# Minibinder variants against a Brachybacterium acetyltransferase

Target, an acetyltransferase from Brachybacterium: MSDPRDPRPSQRPGWAPFLTPGTRVVVRHAIDREASPGGESMTDALGTVVAADADTITIMTRRGEVSVLRGLVLATKEVPPAPVRRHRDDPR

Starting binder: SFEELEKKSRILLIRIYKRLIKEDPDIDNDEIAEKLMKLANREFEPEIRRLARENGVDEQELLILFWIVTTEMIEEILEKLAEEQ

Co-folded model of the target and the binder:
């Protein structure tokens, strides 16, 4: 049985320690299949955490803020910053 | 097999990445990532669920594994294709 303080993600993905304001993440979470436009049972939110309450994680995405109940989180990971051109910048 | 689905997803995601850039040169990488993740979920979720059932593996666990793989794949596509220009 895993200790809740163990960083391994297999038990409680919605309580992962990196889910704190300022962290860029992708979160997969459950949604109501019957209420979803395409019949999906889950969806992903990509963005930066802007609030982390006891029950809720709020992520700023391109489409606006998305609030997810921690108990509905199925998986999450930190993601790198969006890529920039590294090797082929135009000279000025 | 899982490996076959992984290979199919890479081919599809690269093709759609190139189409998105052609259709909207101003699209940013976060929007591309969102669209590619949605596509991968829609296209492959039923096949991953079927594969899990056929092999006696928990469906949720296999879906999460595939999601990790495709998310990393999308990150690689965004990084590498930006470099190629």

All structures and binding changes described here are computational predictions, not experimental observations.

## Helices 2 and 3 and the target's strands

The first variant changes the binder's glutamate 72 to tryptophan and leucine 78 to tyrosine, and computed binding stays about level. On helix 3, Trp72 rests against target Lys77, which the glutamate only grazed, while Tyr78 adds target Ala82 to the leucine's contact with Pro83. The extra contact brings no evident gain, and the starting binder remains the working design.

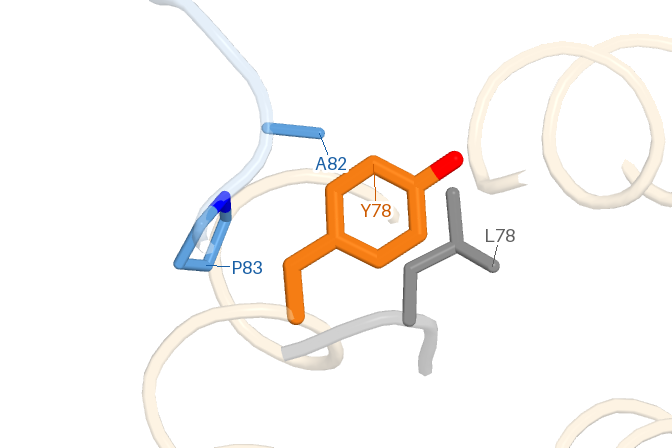
Leucine 78 to tyrosine beside target Ala82 and Pro83, with the old side chain gray, the new one orange and target residues blue. Each close-up shows one of several predicted models, with close polar atoms joined by dashes; a bond that most other predictions lack is treated as absent in the text.

Changing glutamate 31 to valine, alanine 33 to phenylalanine and tryptophan 67 to methionine is predicted to diminish binding. Val31 cannot keep the salt bridge to target Arg62. Met67 retains target Val26 and Arg28 but gives up Ala75, Thr76 and the hydrogen bond to Asp44. Phe33 reaches target Val26 and Leu46 as binder Met37 loses both, so it may merely displace an existing contact.

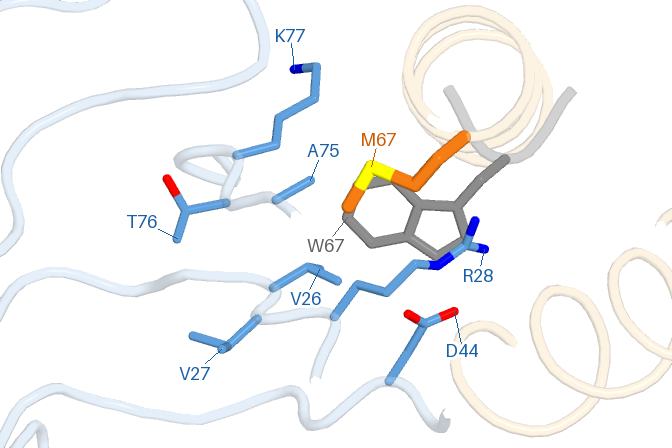
Tryptophan 67 to methionine, with target Val26, Arg28, Asp44, Ala75 and Thr76.

With isoleucine 68 to phenylalanine and threonine 71 to isoleucine, the design comes out ahead in the prediction. Position 68, previously without a lasting contact, now lies against target Thr76 and Lys77. Ile71 keeps Lys77 and adds target Val26, although binder Met37 leaves target Leu46. Nonpolar side chains plausibly suit the valine and the lysine's hydrocarbon stem. Both edits enter the working design.

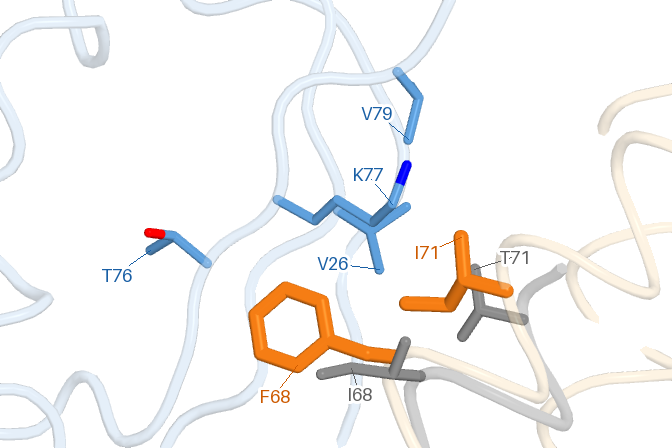
Threonine 71 to isoleucine and isoleucine 68 to phenylalanine, with target Val26, Thr76 and Lys77.

Asparagine 29 to serine, glutamate 61 to aspartate and phenylalanine 68 to serine together leave the score about the same and are not retained. Ser29 keeps a hydrogen bond to the target's Pro83 backbone but loses the one to Arg85, and position 61 stays unengaged. Ser68 surrenders most of the ring's packing. A new salt bridge from binder Glu72 to target Lys77 and renewed contact between binder Met37 and target Leu46 may compensate.

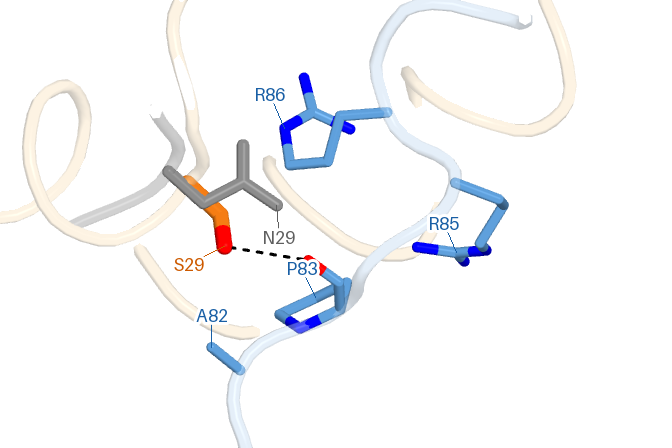
Asparagine 29 to serine near target Pro83 and Arg85.

## The binder's loop and the flanking helices

Computed binding goes down with isoleucine 27 to valine, leucine 78 to tyrosine and glutamate 84 to lysine. Val27, in the loop before helix 2, preserves the backbone hydrogen bond to target Arg85. Tyr78 still meets target Pro83, and position 84 has no stable partner before or after. The contacts do not explain the decline.

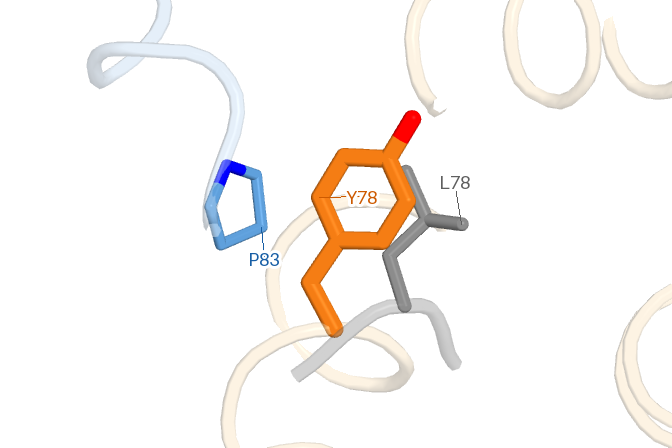
Leucine 78 to tyrosine against target Pro83.

A variant carrying isoleucine 21 to aspartate, methionine 37 to aspartate and tryptophan 67 to arginine is far inferior by the score. No reliable bound arrangement is predicted, so new contacts cannot be assigned. Previously, Ile21 lay against target Arg85, Met37 against Val26, and Trp67 across the target's strands. Putting charges at all these largely nonpolar contacts probably makes them costly to bury.

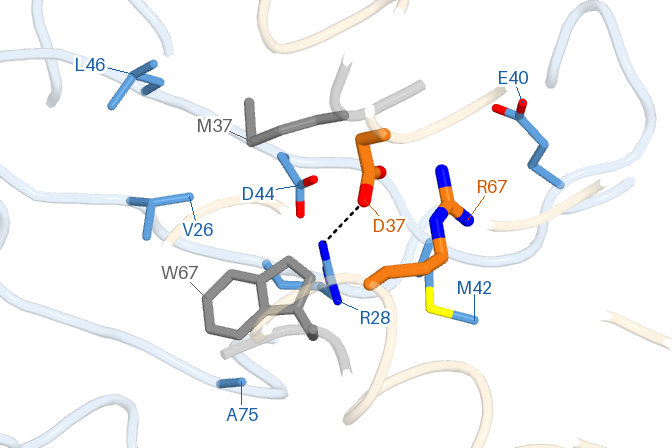
Tryptophan 67 to arginine and methionine 37 to aspartate, with target Val26, Arg28, Asp44 and Leu46.

The combination of isoleucine 27 to alanine, aspartate 28 to glutamate and glutamate 61 to glutamine is computed to be unfavorable. The backbone bond from position 27 to target Arg85 survives, Glu28 only brushes target Arg62 and Arg85 as the aspartate did, and position 61 remains unengaged. Both variants that shorten Ile27 fall behind, hinting that it supports the loop's shape, though neither isolates it.

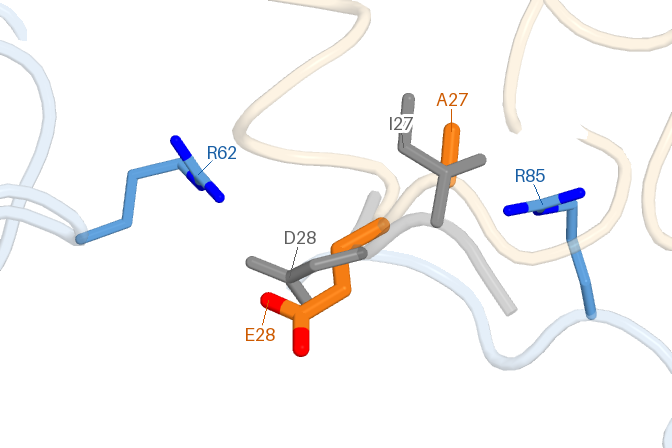
Aspartate 28 to glutamate and isoleucine 27 to alanine near target Arg62 and Arg85.

Introducing aspartate 26 to asparagine, glutamate 72 to aspartate and glutamate 75 to valine is predicted to boost binding. The salt bridge to target Lys77 moves from position 75 to Asp72, where the longer glutamate had only packed. Val75 drops target Val79 but keeps Pro80, a suitable partner for a small nonpolar side chain. Asn26 remains peripheral, near target Arg85. This division of charged and nonpolar roles may underlie the gain, and all three edits join the working design.

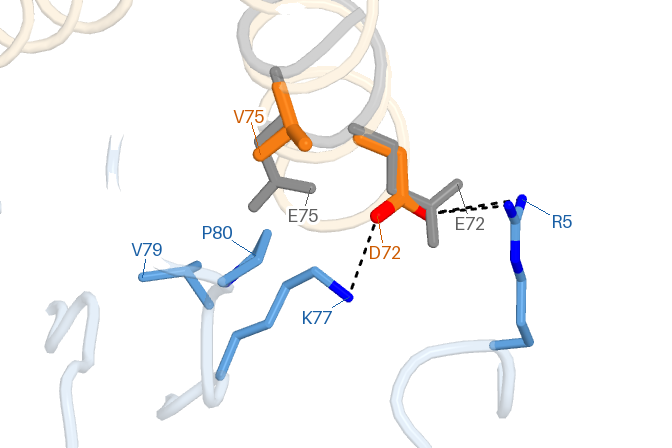
Glutamate 75 to valine and glutamate 72 to aspartate, with target Lys77, Val79 and Pro80.

## Around target Arg24, Asp44 and Arg85

The prediction is essentially unmoved by asparagine 29 to tyrosine, aspartate 30 to tyrosine and asparagine 41 to aspartate. Tyr29 trades hydrogen bonds for packing along target Ala82, Pro83 and Arg85. Tyr30 replaces the salt bridge to target Arg24 with a hydrogen bond and also bonds to the target's Ala82 backbone. Asp41 pairs with target Arg28 but sits near the like charge of Asp44, while binder Ile21 and Ala82 lose target Arg85. Gains and losses appear to cancel, and the edits are set aside.

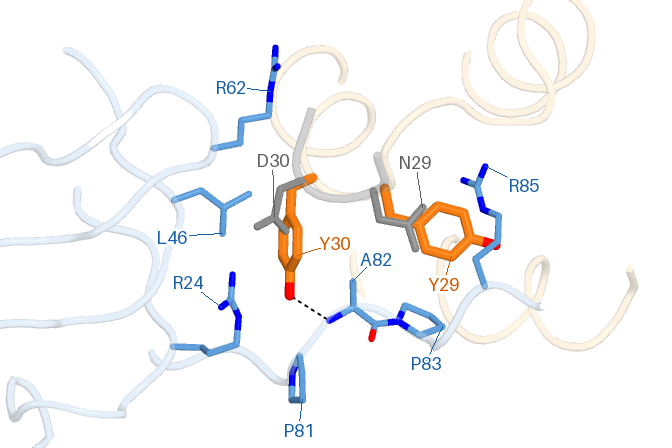
Aspartate 30 to tyrosine and asparagine 29 to tyrosine, with target Arg24, Leu46, Ala82, Pro83 and Arg85.

Aspartate 58 to leucine with glutamate 61 to aspartate is likewise computed to be neutral. Loop position 58 stays clear of the target, and shortening residue 61 removes only a faint touch on target Pro9. The working design is unchanged.

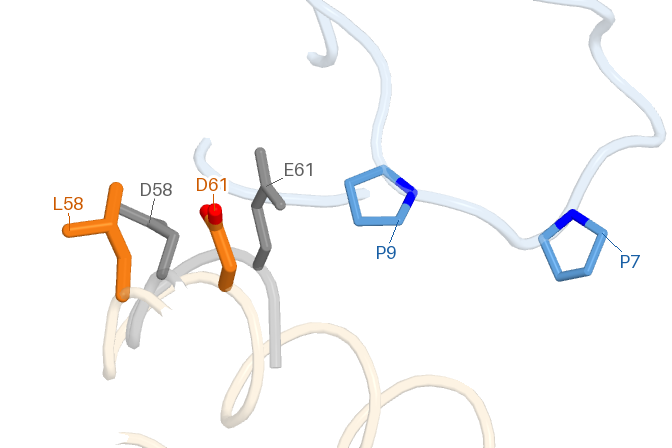
Glutamate 61 to aspartate and aspartate 58 to leucine, with target Pro7 and Pro9.

Computed binding drops steeply with methionine 37 to glutamate and leucine 65 to alanine. Position 37 leaves target Val26 and brings a carboxylate up against target Asp44, making repulsion a likely cause. Binder Asp30 also loses target Leu46, and binder Trp67 loses Lys77. Position 65 has no consistent target contact in either form, but an effect on the binder's fold cannot be excluded.

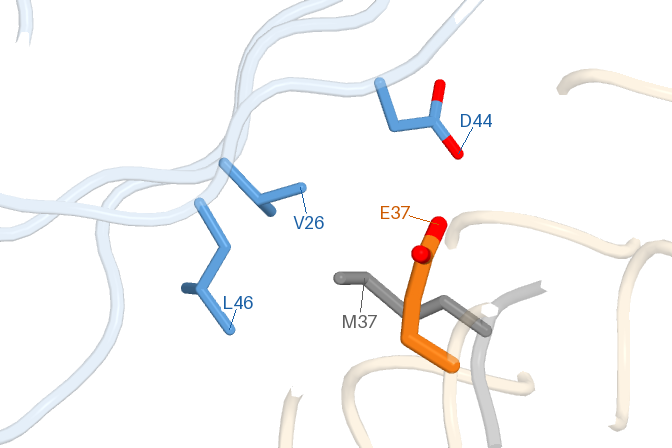
Methionine 37 to glutamate beside target Val26, Asp44 and Leu46.

After isoleucine 32 to arginine and alanine 33 to asparagine, the design comes out far behind in the prediction. Both positions were marginal contacts: Arg32 loses the isoleucine's light touch on target Arg85, and Asn33 just skims target Arg24 and Leu46. Elsewhere, however, target Arg85 loses its packing with binder Ile21 and its hydrogen bonds to the backbone of binder Pro25 and Ile27. The polar replacements may disturb the loop that holds this arginine.

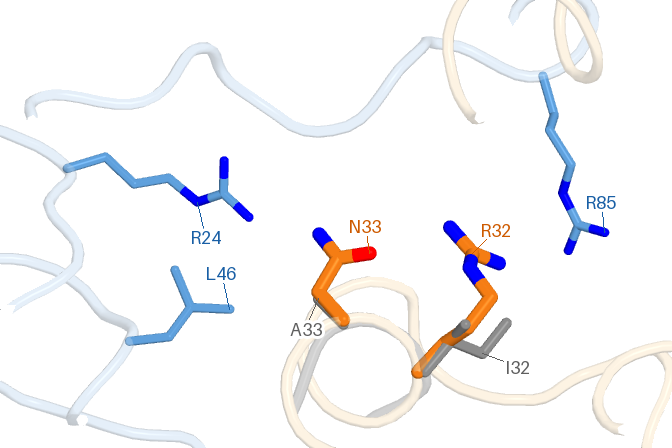
Alanine 33 to asparagine and isoleucine 32 to arginine, with target Arg24, Leu46 and Arg85.

Aspartate 28 to tryptophan, valine 75 to tyrosine and alanine 82 to tyrosine give a variant that is inferior by the score. Trp28 remains peripheral. Tyr75 adds target Val79 and a hydrogen bond to Arg24, while Tyr82 exchanges target Pro83 for Val84 and bonds to the Arg85 backbone. Meanwhile binder Leu78 loses target Pro83, and binder Pro25 loses its bond to Arg85. The bulky rings may push this target segment out of position.

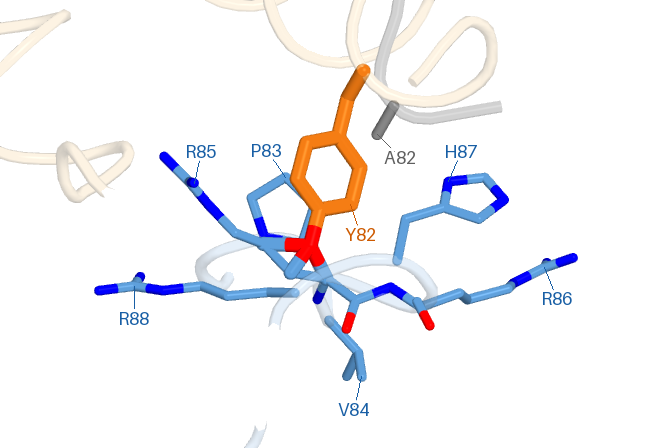
Alanine 82 to tyrosine alongside target Pro83, Val84 and Arg85.

Aspartate 28 to asparagine with asparagine 41 to leucine makes little predicted difference and is not adopted. Position 28 stays at the margin. Leu41 forfeits hydrogen bonds to target Arg28 and Asp44 and only grazes Arg28 and Met42. Those bonds seem dispensable, perhaps because water satisfies the same groups about as well.

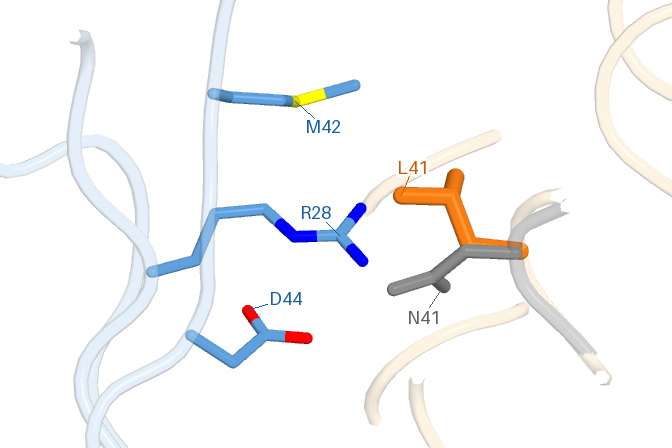
Asparagine 41 to leucine near target Arg28, Met42 and Asp44.

## The strand surface and adjoining target loops

Glutamate 61 to leucine combined with tryptophan 67 to glutamate is computed to be strongly unfavorable. The model cannot place this binder with confidence. Glu61 had only brushed target Pro9, whereas Trp67 covered target Val26, Arg28 and Ala75 through Lys77 and hydrogen-bonded to Asp44. Losing that ring is the likelier cause, since glutamate supplies neither its broad surface nor its hydrogen-bond donor.

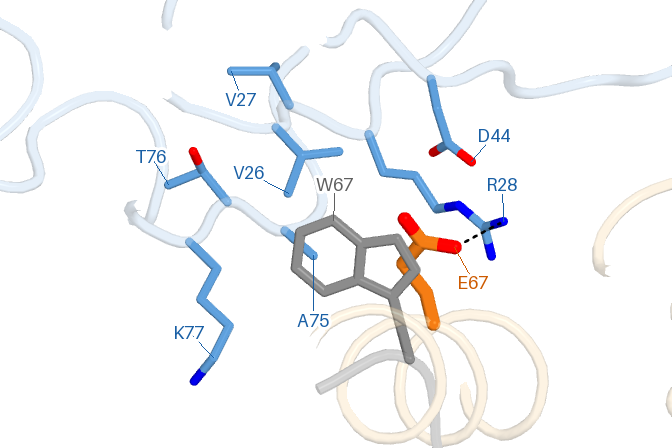
Tryptophan 67 to glutamate, with target Val26, Arg28, Asp44, Ala75, Thr76 and Lys77.

Aspartate 30 to alanine, glutamate 31 to methionine and phenylalanine 68 to leucine are together predicted to diminish binding sharply. Ala30 loses the salt bridge to target Arg24 and the contact with Leu46. Met31 touches target Arg62 without pairing with its charge, and Leu68 scarcely reaches target Thr76 and Lys77. Because a variant with serine at 68 held level, suspicion falls mainly on the lost acids, despite a new bridge from binder Asp28 to target Arg62.

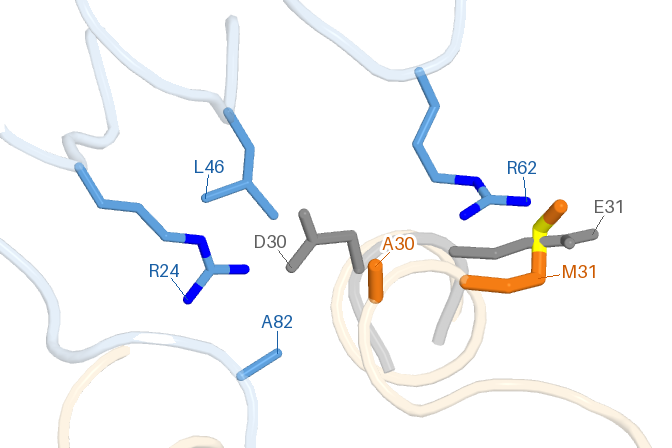
Aspartate 30 to alanine and glutamate 31 to methionine, with target Arg24, Leu46 and Arg62.

With methionine 37 to tyrosine, tryptophan 67 to leucine and leucine 78 to tryptophan, computed binding goes down markedly. Leu67 keeps only target Arg28 and Asp44, without the hydrogen bond, and Tyr37 shifts from target Val26 to Asp44 and Leu46. Neither now covers Val26. Trp78 spreads from target Pro83 onto Val79 and Ala82, but this apparently cannot offset the losses on the strands.

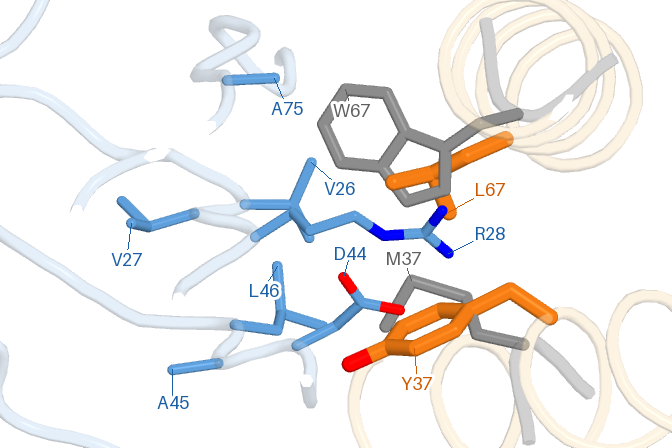
Tryptophan 67 to leucine and methionine 37 to tyrosine, with target Val26, Arg28, Asp44, Leu46 and Ala75.

The variant with isoleucine 16 to leucine, asparagine 29 to serine and glutamate 61 to aspartate is superior by the score. Asp61 forms a salt bridge with target Arg8, and binder Phe68 gains target Pro9. Ser29 gives up the hydrogen bonds to target Pro83 and Arg85, while position 16 on helix 1 stays off the interface. Engaging the target's N-terminal loop may explain the gain, but Ser29 and Asp61 both appeared in neutral variants, and Leu16 could act indirectly. All three edits are kept.

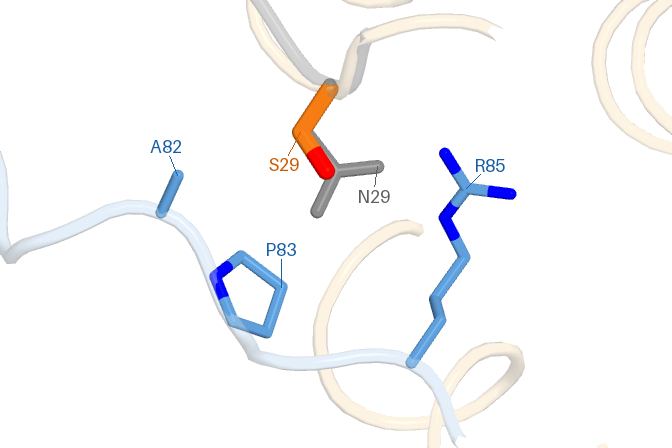
Asparagine 29 to serine beside target Ala82, Pro83 and Arg85.

## What the predictions favor

This last working design is the best overall, far ahead of the start in predicted binding and with a confidently modelled interface: SFEELEKKSRILLIRLYKRLIKEDPNIDSDEIAEKLMKLANREFEPEIRRLARENGVDEQDLLILFWFVTIDMIVEILEKLAEEQ

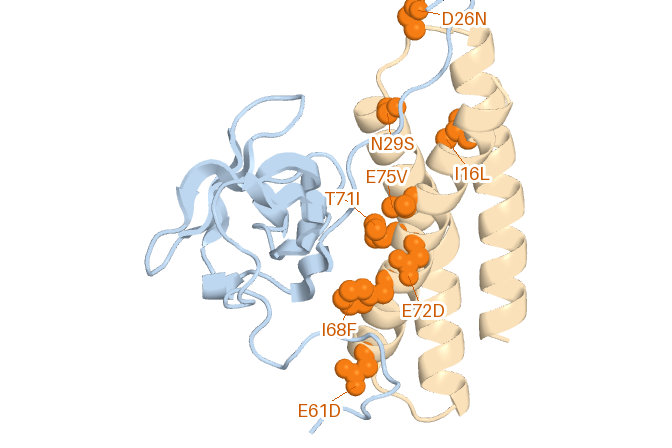
The final complex, with the target pale blue, the binder pale orange and side chains that differ from the start as orange spheres.

The predictions favor a largely nonpolar center on the target's strands. Binder Trp67 spans them and hydrogen-bonds to target Asp44, with binder Met37 and Ile71 covering target Val26. Every variant replacing Trp67 or Met37 falls behind, although each carries other edits. Phe68 extends this patch but appears more replaceable, as does Asn41.

Around that center, the favored design offers acids to the target's basic residues: Asp30 to Arg24, Glu31 to Arg62, Glu34 to Arg62 and Arg63, Asp61 to Arg8, and Asp72 to Lys77. Modest nonpolar side chains at binder positions 75, 78 and 82 follow target Pro80 and Pro83, while binder Ile21 and the backbone at 25 and 27 hold target Arg85.

The predictions argue against charge at binder positions 37 and 67, removing the acids at 30 and 31 together, and polar replacements at 32 and 33 together. They also give no reward for adding large aromatic rings along the target's proline-rich segment, even where those rings make new contacts.